# Fitting a helical minibinder to an ester cyclase

The chosen site on this gammaproteobacterial ester cyclase poses a problem of shape and solvation. It is rich in methionine, leucine and phenylalanine, spread over helices and loops, and a 63-residue binder must cover this uneven surface while satisfying any polar groups it buries. All structures and binding outcomes here are computational estimates, and none has been measured.

Target sequence: MSENSTLDTNKALVRRNFEAIWSQGNLAVADEILAPDYVGHIATLPDAVHGTEAFKQLIAMYHCSFPDTRFEIQDQIAEGNKIATRWIAYGTHRGEFMGIAPSGETMSVTGMSFHRIENGRILESWDDWDALSMLQGMTEDVFQSLSMRI

Starting binder: PVREKIELFSSYLPEDEQEEYLKAYDDYEEAHENGDISEEEYREALVELLKDVMLEGYRGYFQ

In silico complex, binder last:
């Protein structure tokens, strides 16, 4: 397989991670595309996510609160076995999150991810996003009471 | 209301940190009631306090 074909394959693998798992909540795909010893680093979590079962639990938690989650990839850069992805995630706050009752607000948040591929599977990932904008979207009623819109 | 959200987000932090956030809110409210800060200054202070506690509470929630 040529170097460009390998880079395209790796980009497609990461795109499938966002489309099938993060967006659609298709957890079975995690067993196909993540390494058994997968490690995920999410900037807001104190500890790394170890293994595919822990990853699935994290995805399920977010989908419980934002069942219509959809990721749109804005840009991807790949070199060797590493892929950097810039994305926007959309969702509607329809389930409780951090004690915050579902607000019904439709929101978007920007983020960046970095993936390391080994043996055709995602072995390690780093995910970071605009957590403040997410939290503001879930508490829009409080910001409205402060006349932020006026 | 704003105080209830500050209490919620700071509830994921150690008790002394939560108390500091709630005291900061109460101090801003008192300053506004006393005329020491304008309505605009009060709202801006509460927005910044809320943003700060939201991020810290978010981090504490996942701790």
């Amino acid at each position: 397989m040529s170097e460009n074909s390998t880079l395209d394959t790796n980009k497609a693998l990461v795109r499938r991670n966002f489309e099938a798992i993060w967006s659609q909540g298709n957890l079975a795909v995690a067993d196909e595309i993540l390494a058994p010893d997968y490690v995920g680093h999410i900037a807001t979590l104190p500890d790394a996510v170890h293994g595919t079962e822990a990853f699935k639990q994290l995805i399920a938690m977010y989908h419980c609160s934002f069942p219509d989650t959809r990721f749109e990839i804005q840009d991807q850069i790949a070199e060797g076995n590493k892929i950097a992805t810039r994305w926007i995630a959309y969702g509607t706050h329809r389930g409780e999150f951090m004690g915050i009752a579902p607000s019904g607000e439709t929101m978007s948040v920007t983020g960046m991810s970095f993936h390391r591929i080994e043996n055709g599977r995602i072995l390690e990932s780093w995910d970071d996003w605009d957590a403040l904008s997410m939290l503001q979207g879930m508490t829009e009623d409080v910001f409205q009471s402060l006349s932020m819109r006026i | 209301p704003v105080r209830e959200k500050i209490e919620l987000f700071s509830s994921y932090l150690p008790e002394d940190e939560q108390e500091e956030y709630l005291k900061a809110y109460d101090d801003y409210e008192e300053a506004h009631e006393n005329g020491d800060i304008s309505e605009e200054e009060y709202r801006e202070a509460l927005v910044e306090l809320l943003k700060d506690v939201m991020l810290e509470g978010y981090r504490g929630y996942f701790q």

Each step edits the parent, the best design so far. Edited residues belong to the binder, and the residues they touch belong to the target.

## The binder's first and third helices

The first step is Lys5Met/Leu46Tyr/Tyr58Val/Arg59Lys. Lys5 rests on the target's Thr139 and Val142, Leu46 on Leu146, and Arg59 grazes Thr44. Tyr58 hydrogen-bonds to Thr44 and lies among Phe97, Met98, Ala131, Met134 and Leu135. The variant is predicted to engage the target less strongly than the parent, and has no reliable pose. Valine probably cannot fill the tyrosine's space, though any of the edits could contribute.

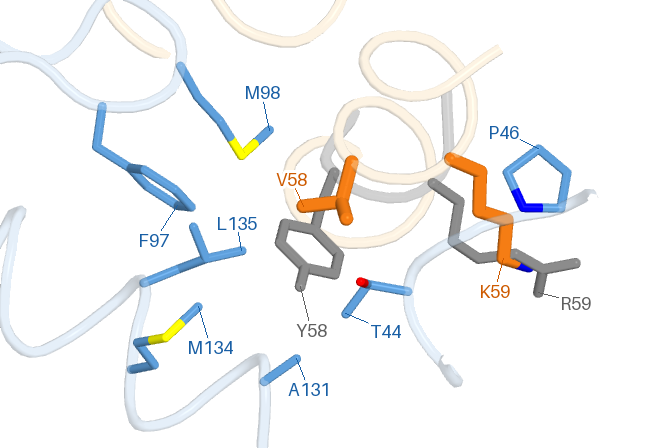
Tyr58Val and Arg59Lys near the target's Thr44, Phe97 and Met98, with old side chains gray, new ones orange and target residues blue. Throughout, dashed lines are the polar contacts of just the one model drawn; only those that persist from model to model count as bonds in the text.

In Pro1Gly/Lys51Thr/Met54Ile/Phe62Lys, Pro1 skims the target's Val142, Lys51 meets Leu132 and Phe143, Met54 meets Leu135, Gln136 and Phe143, and Phe62 covers Leu45, Met61 and Phe97. Predicted binding is far looser, without a dependable pose. Placing lysine's charge on a nonpolar patch is one plausible cause.

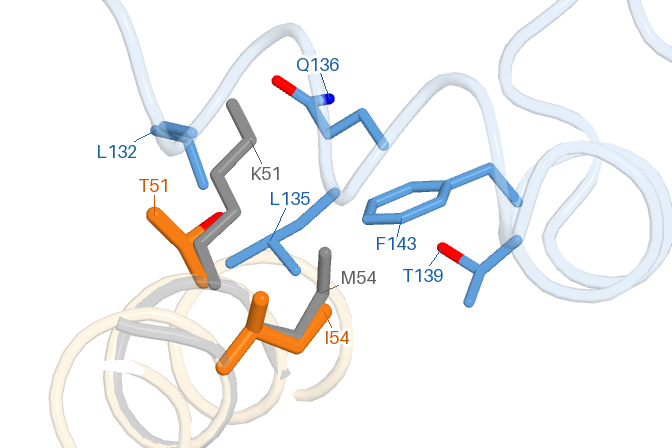
Met54Ile and Lys51Thr, overlaid on the parent's pose, near the target's Leu132, Leu135 and Phe143.

Arg43Tyr/Tyr61Phe replaces an arginine that touches the target's Ser147 and hydrogen-bonds to the Leu146 backbone, and a tyrosine resting on Met98. The pair is predicted to leave binding about unchanged, so the parent stays. Tyr43 lies against Leu146 and Arg149 while Phe61 keeps Met98; new packing may offset the lost hydrogen bond.

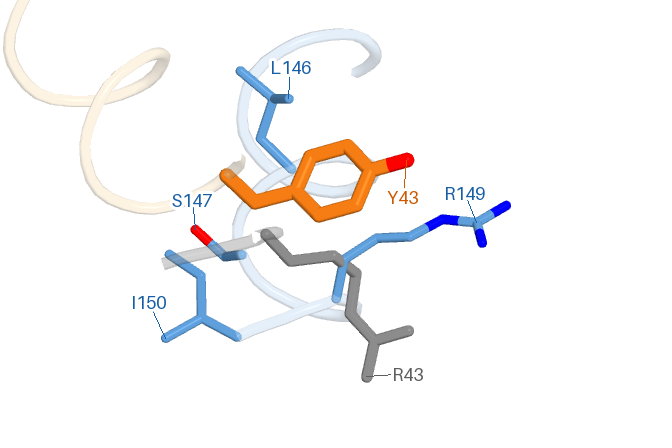
Arg43Tyr beside the target's Leu146, Ser147 and Arg149.

Lys5Leu/Arg43Tyr repeats that arginine edit and changes the lysine lying on the target's Thr139 and Val142. This variant is predicted to engage the target more strongly and becomes the parent. Leu5 keeps both partners, Tyr43 reaches Leu146, Arg149 and Ile150, and the binder's Glu39 forms a salt bridge with Arg149. Leucine plausibly suits a nonpolar contact better than lysine, although neither edit is tested alone.

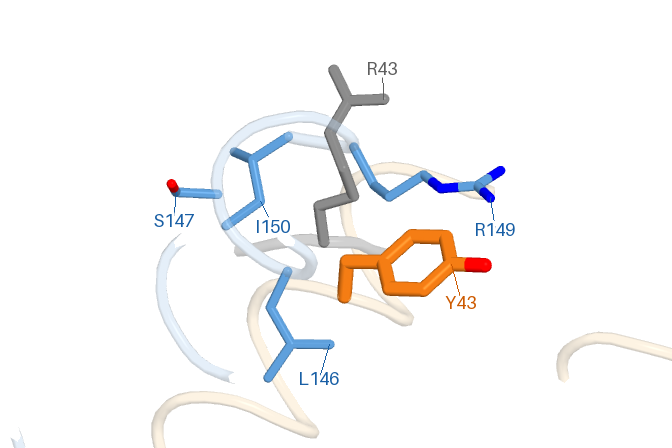
Arg43Tyr with the target's Leu146, Arg149 and Ile150.

## Around the target's Met98 loop

Leu5Pro/Phe9Tyr alters that leucine, on the target's Thr139 and Val142, and a phenylalanine contacting Met98, Ile100 and Leu135. Modelled binding is much looser, and no credible pose emerges. Proline may disrupt the first helix, and tyrosine may bury an unpaired hydroxyl.

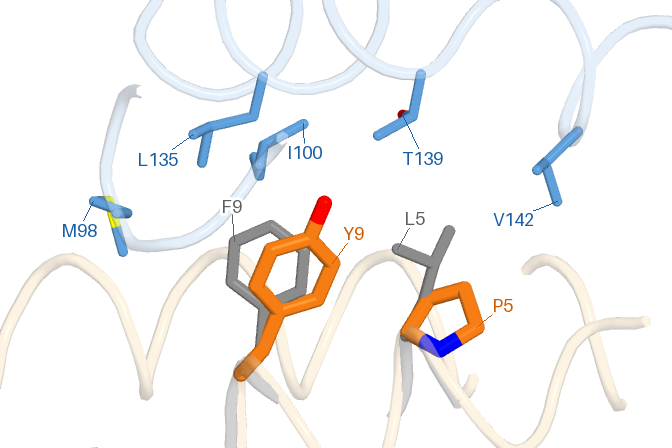
Leu5Pro and Phe9Tyr, overlaid on the parent's pose, near the target's Met98, Ile100 and Thr139.

Phe9Tyr/Glu44Lys/Gly57Leu/Tyr58Gln again changes Phe9. Glu44 touches the target's Ile150, Gly57 brushes Met98, and Tyr58, in its hydrophobic pocket, now hydrogen-bonds to the target's Tyr62. The edits are predicted to weaken binding severely, leaving placement uncertain. Glutamine can hydrogen-bond but lacks a ring's broad face, one of several possible liabilities.

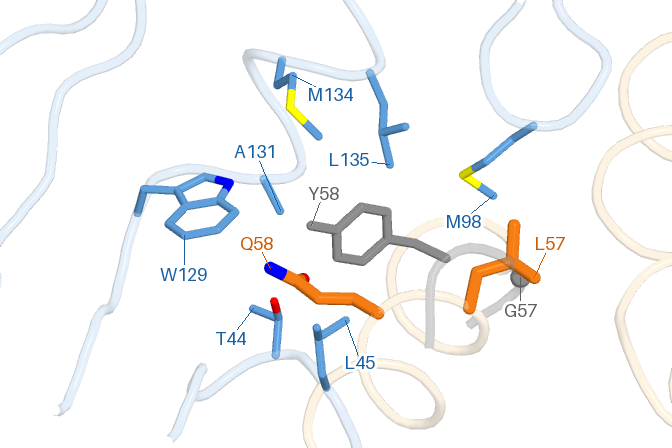
Tyr58Gln and Gly57Leu, overlaid on the parent's pose, near the target's Met98, Met134 and Leu135.

Phe9Trp/Tyr43Asp enlarges the ring beside the target's Met98 and Ile100 and removes the one against Leu146, Arg149 and Ile150. Predicted engagement falls far below the parent's, with no trustworthy pose. Tryptophan may be too bulky, or aspartate too short and polar to cover Leu146.

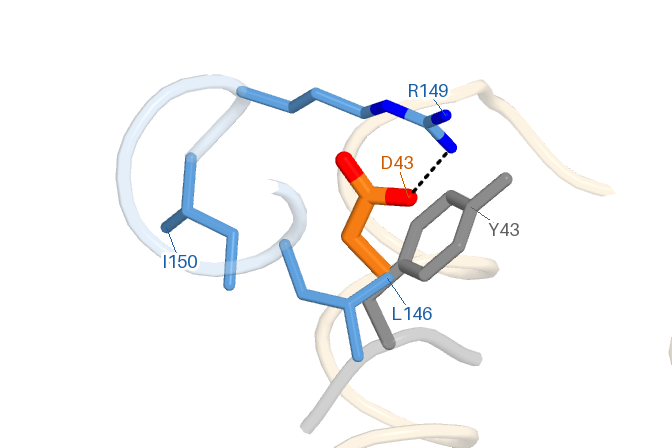
Tyr43Asp near the target's Leu146, Arg149 and Ile150.

Leu8Thr/Tyr61Phe changes residues resting on the target's Gly99 and Met98, respectively. Binding is predicted to be tighter, and both edits are carried forward. Thr8 touches Gly99 and Ile100, Phe61 keeps Met98, and the binder's Tyr12 gains a hydrogen bond to the Gly99 backbone. The smaller threonine may let the loop settle closer, though its effect is not isolated.

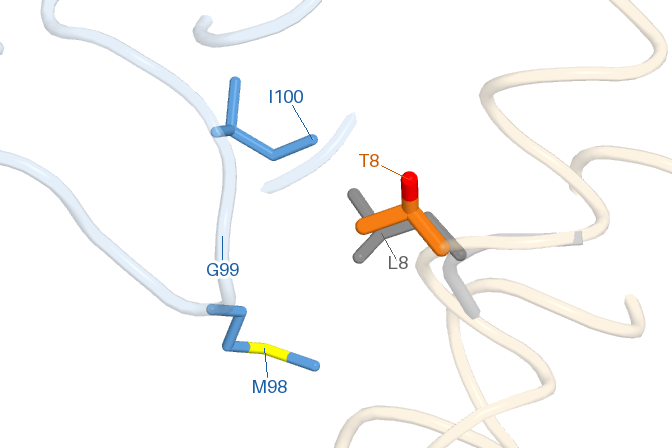
Leu8Thr against the target's Met98, Gly99 and Ile100.

In Tyr12Asn/Arg59His, the tyrosine lies on the target's Met98 and hydrogen-bonds to the Met98 and Gly99 backbone, while the arginine skirts Ala43, Thr44 and Pro46. The pair is predicted to weaken binding greatly. His59 settles on Thr44, but Asn12 makes no lasting contact, suggesting that it cannot reach the loop.

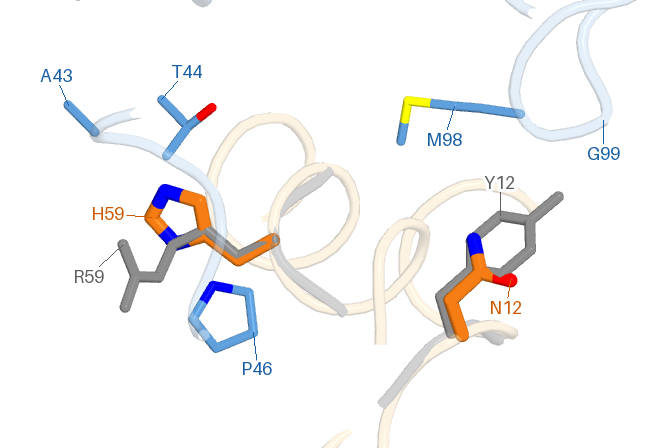
Tyr12Asn and Arg59His with the target's Thr44, Met98 and Gly99.

## Along the third helix

Lys51His/Tyr58Val replaces the lysine across the target's Leu132 and Phe143 and the tyrosine between Phe97, Met98 and Leu135. The variant is expected to engage far less strongly and cannot be placed reliably. As in the first step, valine probably leaves the pocket underfilled, though histidine may also cost something.

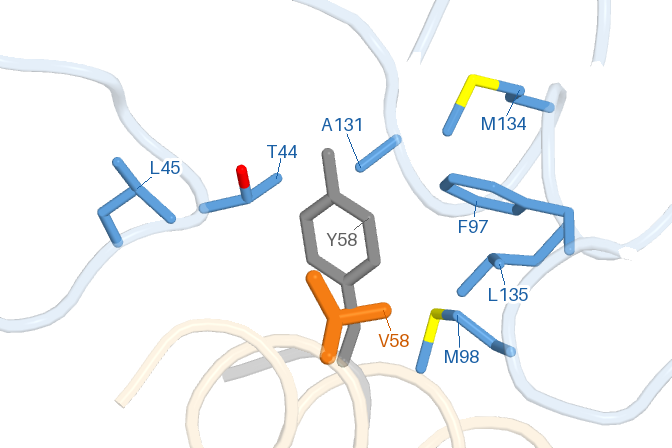
Tyr58Val among the target's Phe97, Met98, Met134 and Leu135.

Val47Thr/Met54Ala/Leu55Met/Phe62Leu follows. Val47 touches the target's Leu146; Met54 meets Leu135, Gln136 and Phe143; Leu55 meets Ala131 and Leu132; and Phe62 covers Leu45 and Met61. Computed binding is tighter, making this the parent. Thr47 makes only glancing contact, Ala54 retains Leu135, and Met55 and Leu62 keep their predecessors' partners. The binder's Phe61 gains Met61 and Phe97, and Leu5 gains Ile100. Reduced bulk may allow closer seating, but no single edit can take the credit.

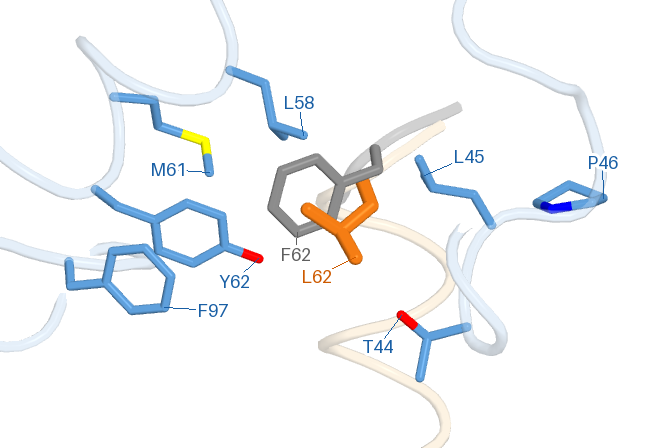
Phe62Leu near the target's Leu45, Met61 and Phe97.

Glu29Asp/Arg59Lys alters a second-helix residue with no steady partner and an arginine grazing the target's Thr44. Binding is predicted to be essentially unchanged, and the parent stays. Lys59 rests on Thr44, while Asp29 remains uninvolved. Preserving charge at peripheral positions apparently matters little to the fit.

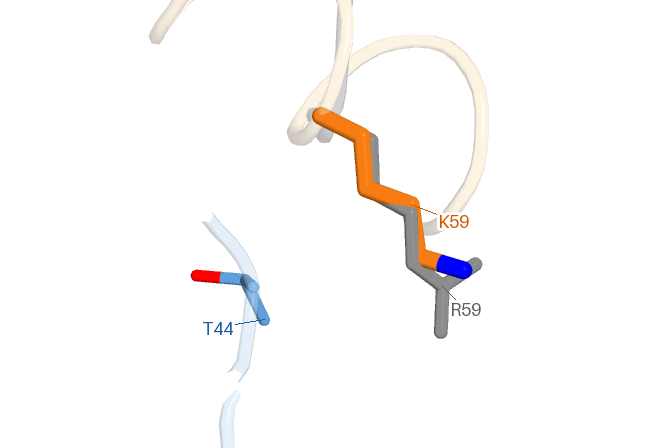
Arg59Lys beside the target's Thr44.

Glu44Gln/Phe61Gln changes a glutamate just reaching the target's Ile150 and a ring nestled against Met61, Phe97 and Met98. Predicted engagement is much weaker, with no settled pose. The ring's loss is the likelier cause, since an amide is poorly suited to those hydrophobic neighbours.

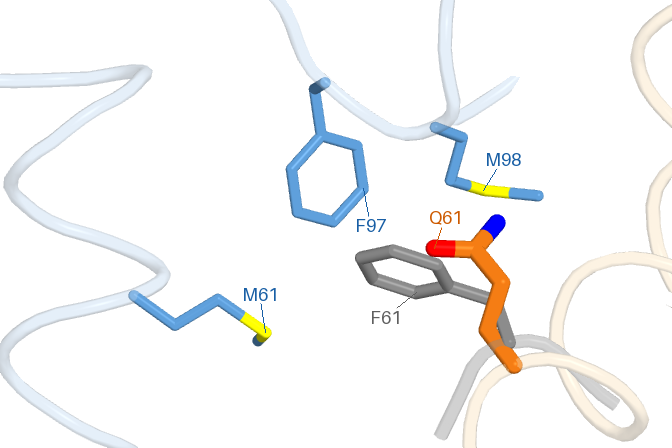
Phe61Gln, overlaid on the parent's pose, near the target's Met61, Phe97 and Met98.

Glu29Asp/Glu40Val pairs the noncontacting position with a glutamate skimming the target's Ile150. Modelled binding is on par with the parent, which is retained. Val40 now lies against Ile150, but covering this terminal, possibly mobile residue seems to add little.

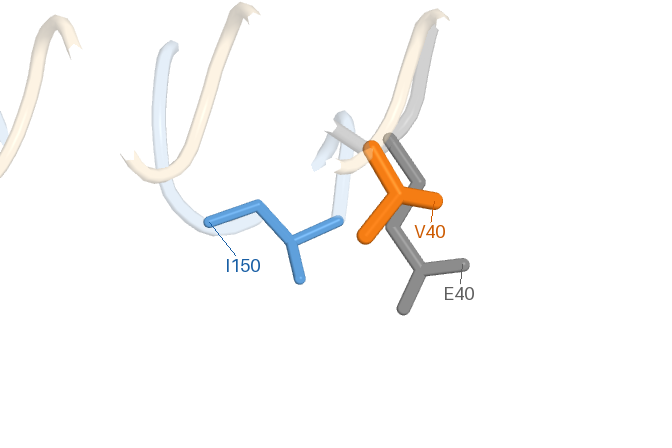
Glu40Val beside the target's Ile150.

## The surfaces around the target's Leu135 and Phe143

Tyr58Ala/Phe61Tyr edits both third-helix rings that contact the target's Phe97 and Met98. It is predicted to weaken binding sharply, and the pose is unresolved. Earlier parents accommodate Tyr61, so the cavity and lost hydrogen bond at position 58 are the likelier explanation.

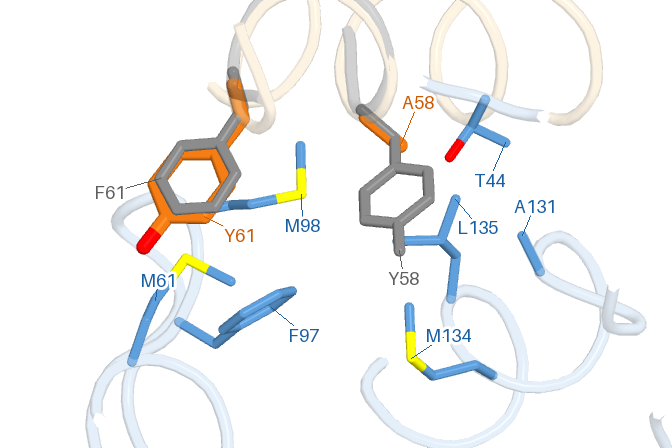
Tyr58Ala and Phe61Tyr, overlaid on the parent's pose, near the target's Phe97, Met98 and Leu135.

Ala54Phe/Met55Asp replaces an alanine on the target's Leu135 and a methionine on Ala131 and Leu132. The variant is predicted to engage far less strongly. Phe54 spreads across Met98, Ala131, Met134, Leu135 and Met138, but the binder's Tyr58 loses Leu135 and Asp55 holds no steady contact. The new ring may crowd the tyrosine, while aspartate abandons a nonpolar patch.

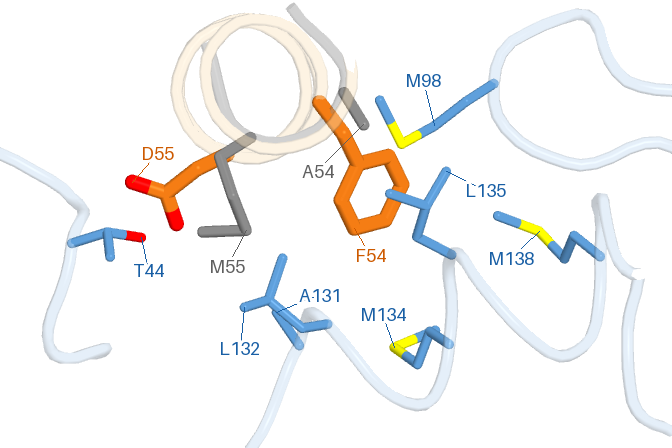
Ala54Phe and Met55Asp with the target's Ala131, Leu132 and Leu135.

In Leu5Val/Tyr43His/Leu50Phe/Leu62Phe, Leu5 touches the target's Ile100, Thr139 and Val142; Tyr43 lies on Leu146 and hydrogen-bonds to Arg149; Leu50 meets Phe143; and Leu62 meets Leu45 and Met61. Computed binding is looser. Val5 loses Ile100, and His43 trades Arg149 for Met148 and a hydrogen bond to the Leu146 backbone. Both phenylalanines gain partners, yet the binder's Leu46, Lys51 and Phe61 each lose contact with a neighbour on the target, so added bulk may unseat the helix.

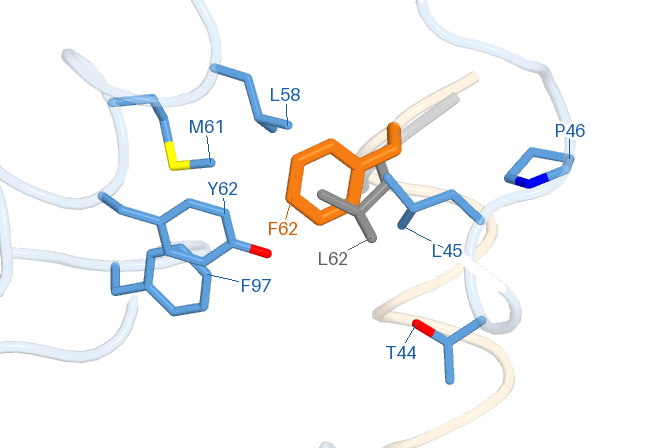
Leu62Phe near the target's Leu45, Leu58 and Met61.

Leu5Gln/Leu50Arg changes the leucines facing the target's Ile100, Thr139 and Val142, and its Phe143, respectively. The pair is predicted to weaken binding drastically and yields no convincing pose. Burying an amide and a charge probably costs more in dehydration than these surfaces repay.

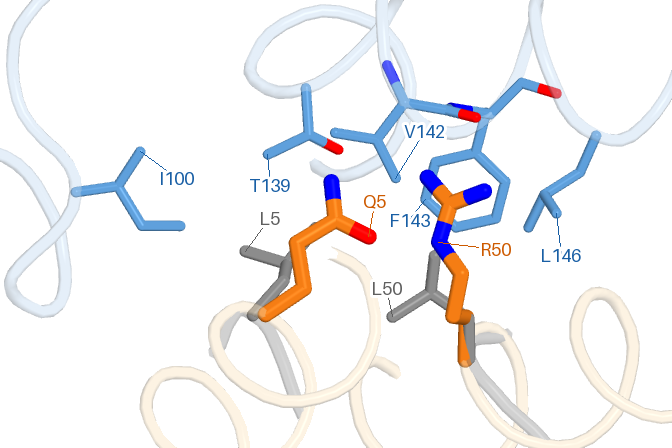
Leu5Gln and Leu50Arg, overlaid on the parent's pose, near the target's Ile100, Val142 and Phe143.

Ala54Phe/Tyr58Val enlarges the residue on the target's Leu135 and shrinks the one spanning Thr44, Phe97, Met98 and Met134. Predicted engagement is far weaker, with no dependable placement. A ring one helical turn away apparently cannot substitute for the tyrosine.

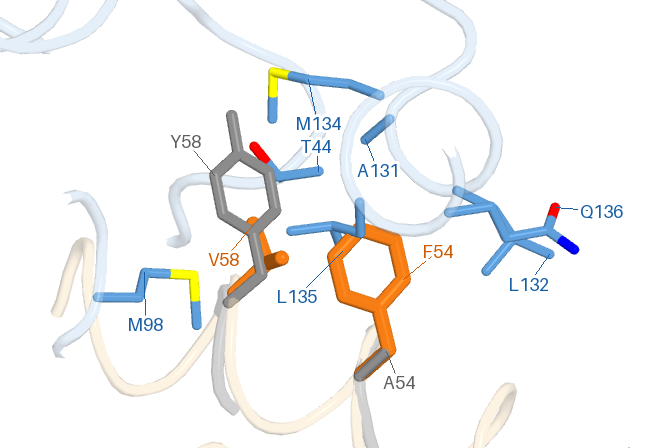
Ala54Phe and Tyr58Val, overlaid on the parent's pose, near the target's Met98, Met134 and Leu135.

## What the target asks of a binder

The best design carries Lys5Leu/Leu8Thr/Arg43Tyr/Val47Thr/Met54Ala/Leu55Met/Tyr61Phe/Phe62Leu. Its interface is modelled with confidence, and its predicted binding far exceeds the starting binder's.

Final binder: PVRELIETFSSYLPEDEQEEYLKAYDDYEEAHENGDISEEEYYEALTELLKDVAMEGYRGFLQ

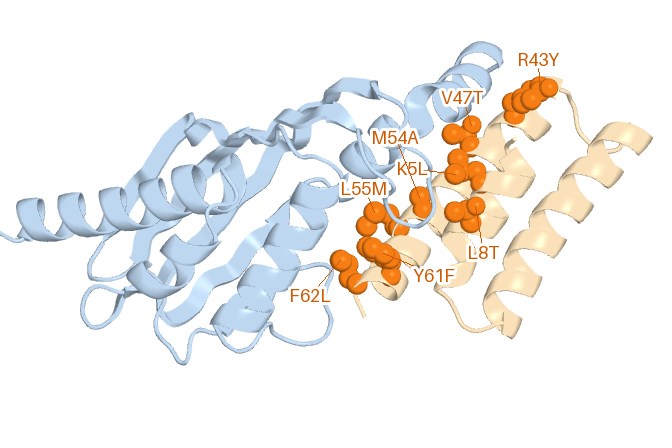
The final complex, with the target pale blue, the binder pale orange and side chains differing from the start as orange spheres.

The predictions favor aromatic residues gathered around the target's Met98. Binder Tyr58 fills the pocket and hydrogen-bonds to the target's Tyr62, and every variant replacing it fares worse. Binder Phe9 and Phe61 supply nonpolar faces, while Tyr12 reaches the loop's backbone.

Around this core, the favored binder has leucine at 5, 50 and 62, methionine at 55, small residues at 8 and 54, and tyrosine at 43 against the target's Leu146 and Arg149. Positions 29, 40 and 59 tolerate some change.

Because edits come in groups, the cautions remain inferences. The predictions argue against shortening binder residues 12 or 58, adding bulk at 9 or 54, putting proline in the first helix, and placing strongly polar or charged side chains at 50, 55, 61 or 62.